# Mutating a nanobody against a hemerythrin-like protein

A phenylalanine stood out on one helix of the target, an aromatic ring in a site that mixed hydrophobic and charged side chains. The target was the hemerythrin-like protein of Naegleria gruberi, and the binder was a 123-residue nanobody.

Target sequence: MATTIPSPFNWDSSFCVGNNELNEQHKKLFALINALDANRSSASALKELLDFVVMHFKAEEDLFAKVNFSDSTSHKETHDKFVQDALGLKTVGDAEIQFIKQWLVNHIKGSDMKYKGVL

Starting nanobody: QLQLQESGPGLVKPSETLSLTCTVSGGSVSNMFYRWGWIRQPPGKGLEWIGDIDYEGTTDYNPSLENRVTISVDTSKNQFSLKLSSVTAADTAVYYCARAHAAYRTLLEADVRGQGTLVTVSS

Folding the sequences together gives this model.
């Protein structure tokens, strides 16, 4: 089920995953998506977003390994699929922005919430 | 470069099932940013959306056809397919497979479309 995208597109406490560092990284993802949305033709805005996504996913995956998180394999598969497909983006229009926003919201409220209280 | 190629029988008998396959090259049917599907054009008429499928397997079908349509994906072959059951002469058309961005509401505004294949429903 698709979770409602906030409008305006901002992190709020409903996205809290119970880990301060990961919450701050999620807030940064919201900000980078908004920066890309404000300047969709910017290759540097897209690169900055994708570089941060890769860093953020690795930060989560490293924590999964430290605590032997039971969902780590399927969670990483979700990360890998997004990165694989997003690195192939050639243009960013309405469809790409809406999909990225929806994906992030679903990922935090679905997959990331599974590690609340664990990380 | 992404290419879509329809294949399947060009002649189908009434009451039988029309079955077509679209082979995708230069891209992946499992890409989350796209939907994959089928449109058709009956002789002398405009394009009609049949249905489409996303990377998670979620389908969306034209309500007028939904009771007879199945769209599926074979990721191992990088193909997607159409089955349209209980065909009549009204189902005679040129059938196209197509790709559209996932946020599009209709495949009729697809960014890539195959060459099309004529399917005739005839005794």

That phenylalanine was Phe99, counting sequentially along each chain rather than by an antibody scheme. All structures and outcomes were computed, and none was confirmed by experiment. Each trial mutated the best design so far, called the baseline, beginning with a nanobody that could not be placed reliably on the target.

## Trial 1: N31K/A100R

Binder Asn31 in CDR1 became lysine, and Ala100 in CDR3 became arginine. Neither had assignable contacts. In silico, the pair lowered affinity for the target. The more positive variant still lacked a reliable pose, leaving the loss unexplained.

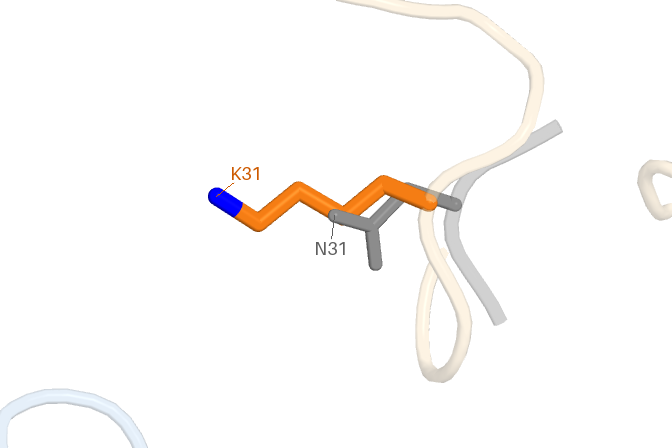
N31K, with the old binder laid onto the new pose and no target residue near enough to draw; close-ups show old side chains gray, new ones orange and target residues blue. The close-ups each come from a single predicted structure, whose polar contacts are dashed; only those that persist from model to model count as bonds in the text.

## Trial 2: E56Y/E109D

Binder Glu56 in CDR2 became aromatic, and Glu109 in CDR3 was shortened to aspartate. Their partners, if any, were unknown. The predicted effect on binding, judged against the baseline, was a reduction. Placement stayed uncertain, and neither mutation could be singled out.

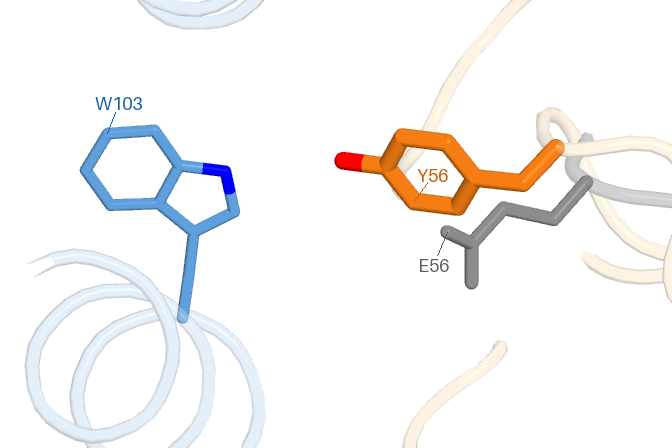
E56Y, shown with target Trp103.

## Trial 3: N31K

Binder Asn31, with no defined contacts, became lysine on its own. This left the nanobody a weaker predicted binder. No dependable structure showed why, but the lysine was evidently unfavorable even without A100R.

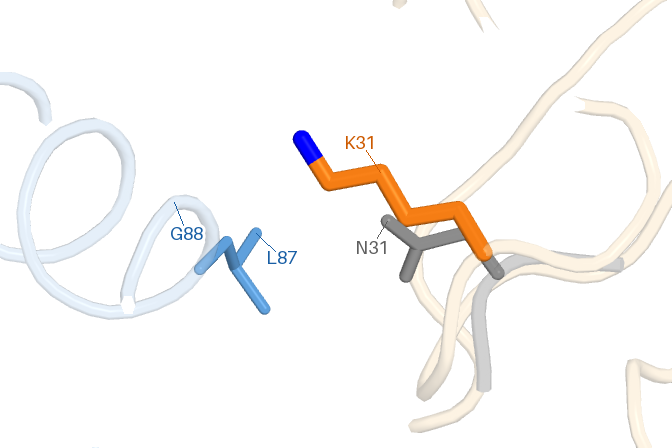
N31K with target Leu87 and Gly88, the old binder overlaid on the new pose.

## Trial 4: F33R

Binder Phe33 in CDR1, also without a known partner, traded its ring for a charged arginine. The variant showed a computed loss in affinity. Its pose was too uncertain to interpret, and the starting design remained the baseline.

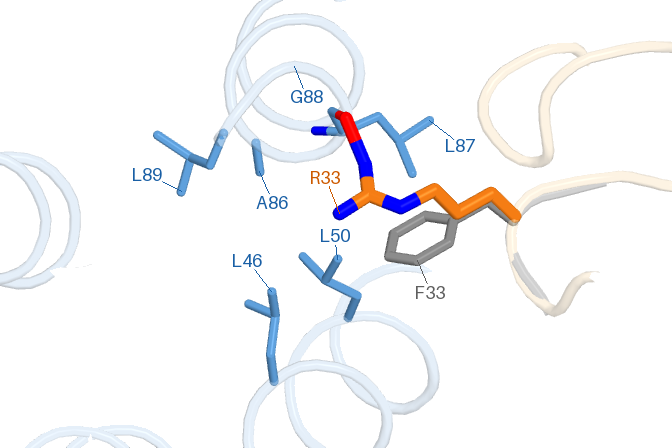
F33R with target Leu46, Leu50 and Ala86 through Leu89, the old binder overlaid on the new pose.

## Trial 5: S30D/Y104E

Binder Ser30 in CDR1 and Tyr104 in CDR3, neither with established contacts, both became acidic. In silico, the pair raised affinity and became the baseline.

An interpretable pose now emerged. Asp30 formed a salt bridge and a backbone hydrogen bond with target Lys81, while Glu104 only grazed target Ala95. Charge pairing may have helped settle CDR1, but removing the bulky tyrosine could also have mattered, and neither mutation was tested alone.

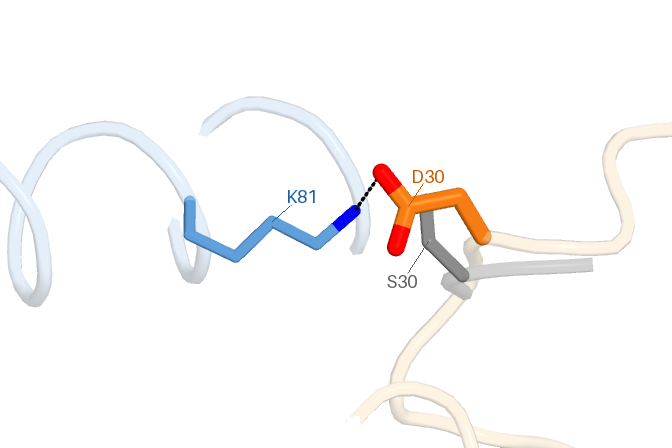
S30D, shown with target Lys81.

## Trial 6: F33V

Binder Phe33, which now lay against target Asp85, Ala86, Leu89, Phe99 and Ile100, became valine. The modelled effect on binding was a large reduction. The nanobody lost its defined placement. Valine kept the hydrophobic character but probably could not span this broad, mostly nonpolar patch.

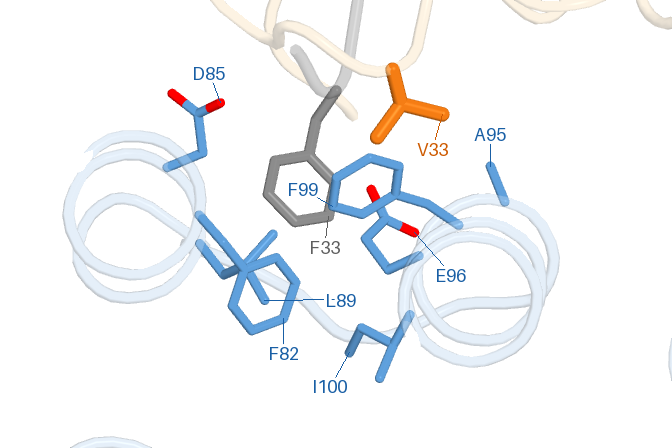
F33V among target residues including Asp85, Leu89, Phe99 and Ile100.

## Trial 7: N31H/H101V

Binder Asn31, resting against target Asp85, became histidine. Binder His101 in CDR3, which touched target Ala95 and hydrogen-bonded to Glu96, became valine. Together they left the nanobody a much weaker predicted binder. No trustworthy pose remained. A valine side chain could not supply that hydrogen bond, a plausible cost, although the two mutations shared the result.

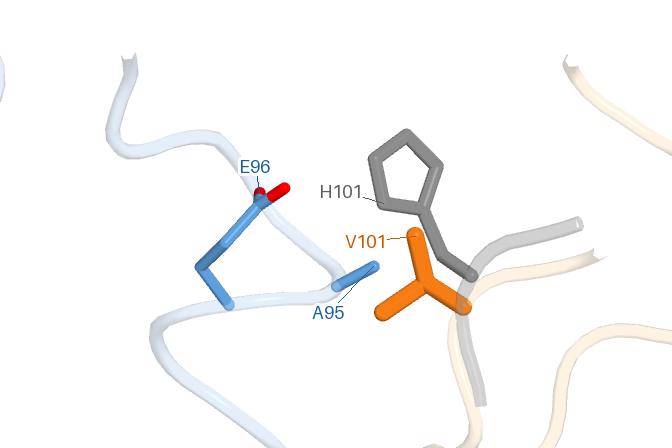
H101V, shown with target Ala95 and Glu96.

## Trial 8: D30Q

Binder Asp30, joined to target Lys81 by a salt bridge and a backbone hydrogen bond, became neutral glutamine. The variant showed essentially no change in computed affinity, and the baseline kept aspartate.

Gln30 retained only the backbone bond. Elsewhere, binder Met32 gained contact with target Trp103, and binder Tyr55 in CDR2 shifted from target Lys81 to Phe99. Either the salt bridge contributed little or the new packing may have compensated for it.

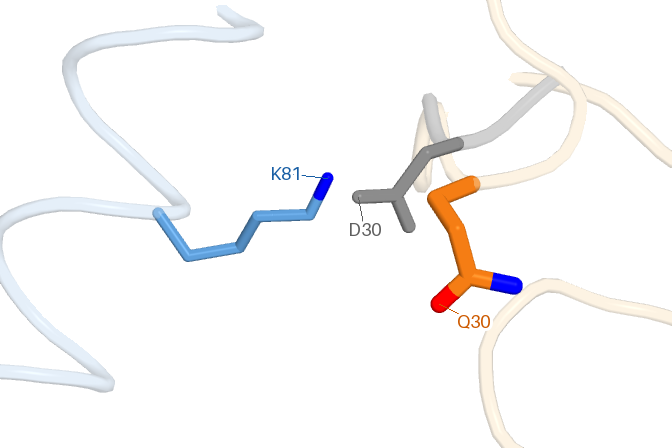
D30Q, shown with target Lys81.

## Trial 9: H101L

Leucine replaced binder His101, the neighbor of target Ala95 and hydrogen-bond partner of Glu96. In silico, the mutation lowered affinity. Leu101 leaned against both target residues but made no hydrogen bond. This suggested that filling the space was insufficient, and that the carboxylate preferred a polar partner.

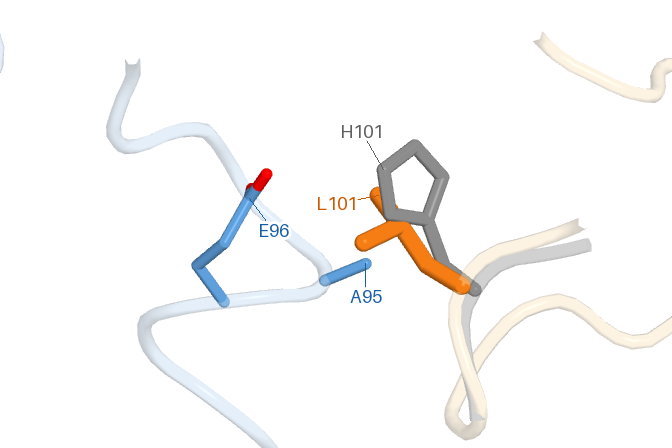
H101L, shown with target Ala95 and Glu96.

## Trial 10: V29I

Binder Val29 in CDR1, which had no persistent target contact, grew by one carbon to isoleucine. The predicted effect on binding was about neutral, so valine stayed. Ile29 also found no lasting partner, which probably explained the tolerance. Binder Met32 again reached target Trp103, without evident benefit.

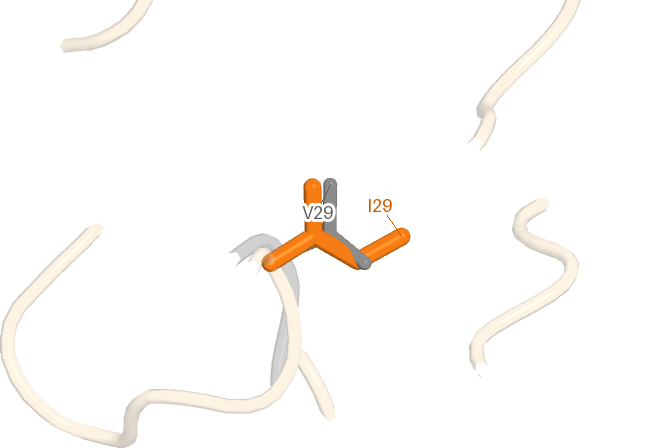
V29I, with no target residue near enough to draw.

## Trial 11: A100R

Binder Ala100, which did not consistently touch the target, became arginine. This left the nanobody a stronger predicted binder, and the mutation joined the baseline.

Arg100 made no stable target contact either, so the contacts did not explain the gain. An influence on CDR3 shape or overall charge was conceivable. The same mutation had been in the losing pair of trial 1, showing how a companion mutation or a different background could hide a useful change.

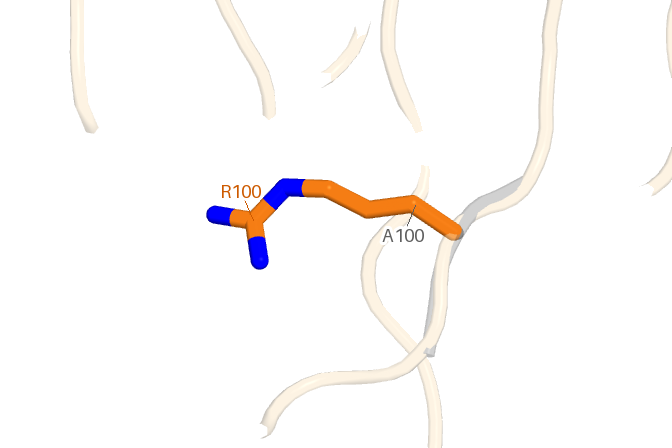
A100R, with no target residue within drawing range.

## Trial 12: D30E/F33W

Binder Asp30, paired with target Lys81, was lengthened to glutamate. Binder Phe33, seated against the target patch around Leu89 and Phe99, was enlarged to tryptophan. The variant showed a large loss in computed affinity. Its placement became uncertain, even though both mutations conserved chemical class. Tryptophan may have been too bulky, but a cost from glutamate could not be excluded.

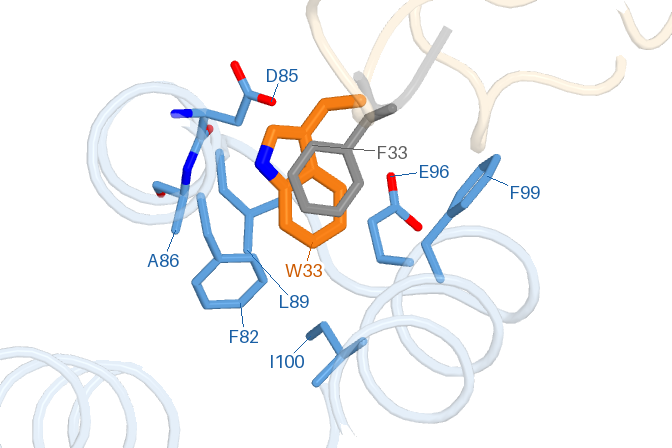
F33W among target residues including Ala86, Leu89, Phe99 and Ile100.

## Trial 13: H101K

Binder His101, still touching target Ala95 and hydrogen-bonded to Glu96, became lysine. In silico, the mutation raised affinity, and it was carried forward.

Lys101 lay against both residues and formed a salt bridge with Glu96. Its hydrocarbon stem probably supplied packing while its charged tip complemented the carboxylate. That reading fitted the series: nonpolar leucine fell below histidine, as did the pair containing valine, while lysine rose above it.

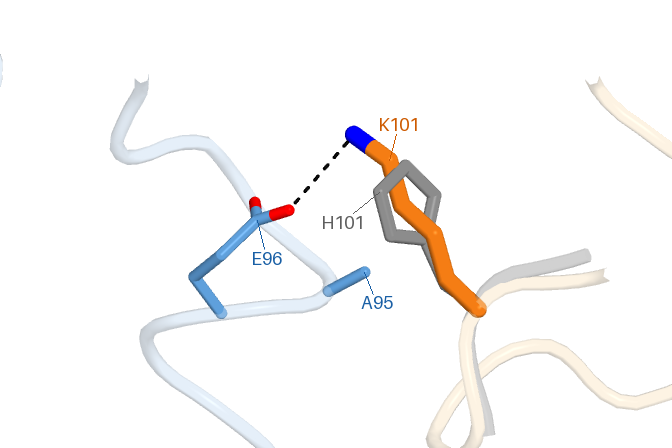
H101K, shown with target Ala95 and Glu96.

## Trial 14: N31H

Binder Asn31, in contact with target Asp85, became histidine, this time alone. The predicted effect on binding was a reduction. His31 still touched Asp85, but binder Ala103 in CDR3 lost contact with target Phe99. The larger side chain may have shifted how the nanobody sat, consistent with the earlier loss for lysine here.

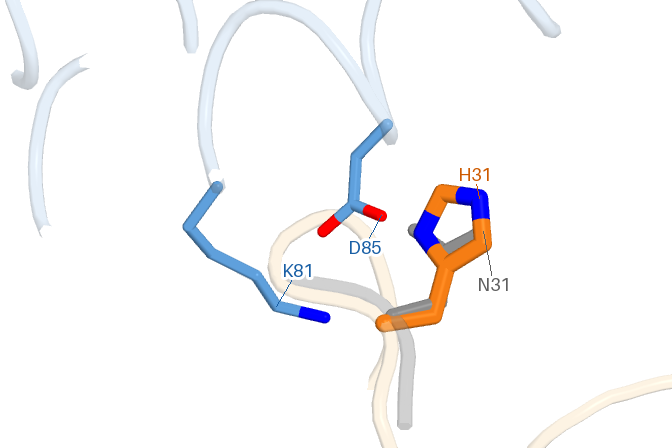
N31H, shown with target Lys81 and Asp85.

## Trial 15: D30R

Binder Asp30, the salt-bridge partner of target Lys81, became arginine. This left the nanobody a far weaker predicted binder.

Arg30 kept the backbone hydrogen bond and pressed against Lys81, bringing two positive charges together. Repulsion was the likely cause. Read alongside glutamine, the result suggested that removing the negative charge was tolerable whereas reversing it was costly.

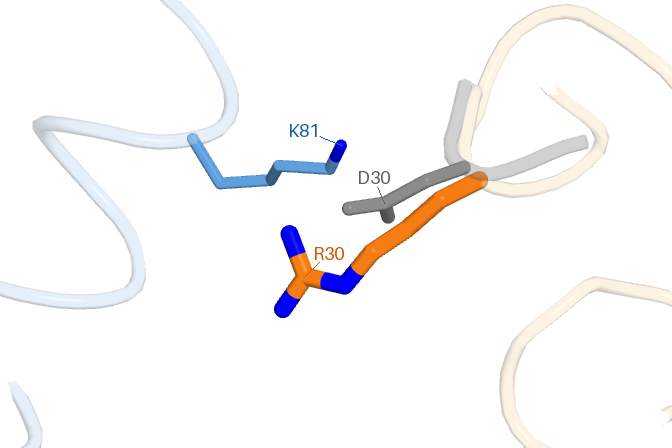
D30R, shown with target Lys81.

## Trial 16: F33I

Binder Phe33, covering target Asp85, Ala86, Leu89, Phe99 and Ile100, became isoleucine. The variant showed a large loss in modelled affinity. As with valine, the nanobody could no longer be positioned reliably. A branched aliphatic side chain apparently lacked the reach and flat face of the ring.

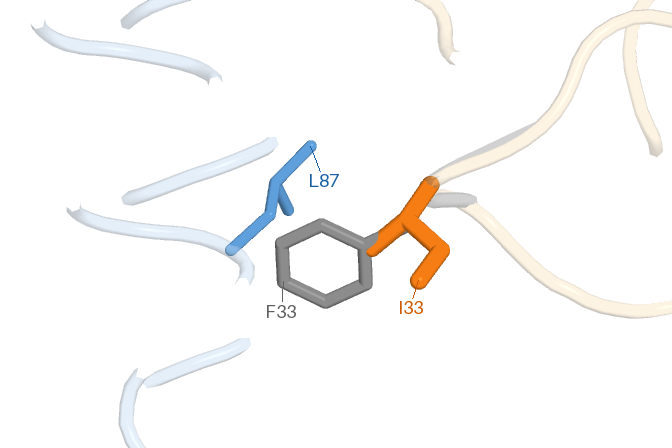
F33I with target Leu87, the old binder overlaid on the new pose.

## Trial 17: M32V

Binder Met32 in CDR1 became valine. It had contacted target Lys81, Phe82, Asp85 and Phe99, with a backbone hydrogen bond to Asp85. In silico, the mutation sharply lowered affinity.

Val32 kept all of these except the contact with Phe82, while binder Glu104 settled against target Ala95. The long, flexible methionine probably reached an aromatic surface that valine could not.

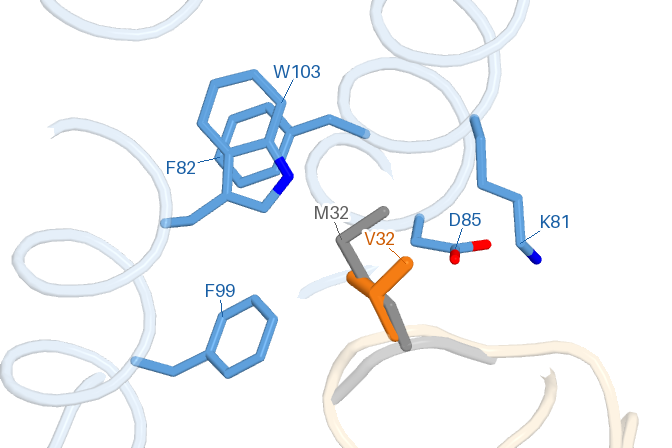
M32V among target Lys81, Phe82, Asp85, Phe99 and Trp103.

## The resulting design: S30D/A100R/H101K/Y104E

The best design was the baseline established in trial 13. It was predicted to bind far better than the start, with moderate confidence in the modelled interface.

Final nanobody: QLQLQESGPGLVKPSETLSLTCTVSGGSVDNMFYRWGWIRQPPGKGLEWIGDIDYEGTTDYNPSLENRVTISVDTSKNQFSLKLSSVTAADTAVYYCARRKAAERTLLEADVRGQGTLVTVSS

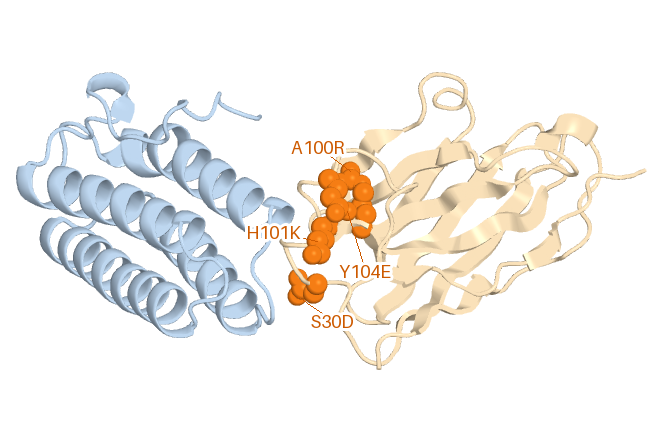
The whole final complex, with the target pale blue, the binder pale orange and the side chains of S30D/A100R/H101K/Y104E as orange spheres.

## What the predictions favored

The predictions favored hydrophobic packing around target Phe99, which binder Met32, Phe33, Ala102 and Ala103 all touched. Position 32 did best with a long side chain reaching target Phe82, and position 33 with a phenyl ring. Valine at either position and isoleucine at 33 were substitutions to avoid. Arginine at 33 also lost, and tryptophan appeared only in a losing pair.

Around that core, the predictions favored compatible charges. Binder position 101 preferred lysine opposite target Glu96, and nonpolar replacements fared poorly. Binder position 30 accepted aspartate or glutamine beside target Lys81, but not arginine. Binder position 31 preferred compact asparagine to histidine or lysine. Away from the steady contacts, binder Arg100 improved predicted binding for reasons that remained unclear, while the separate value of Glu104 was never established.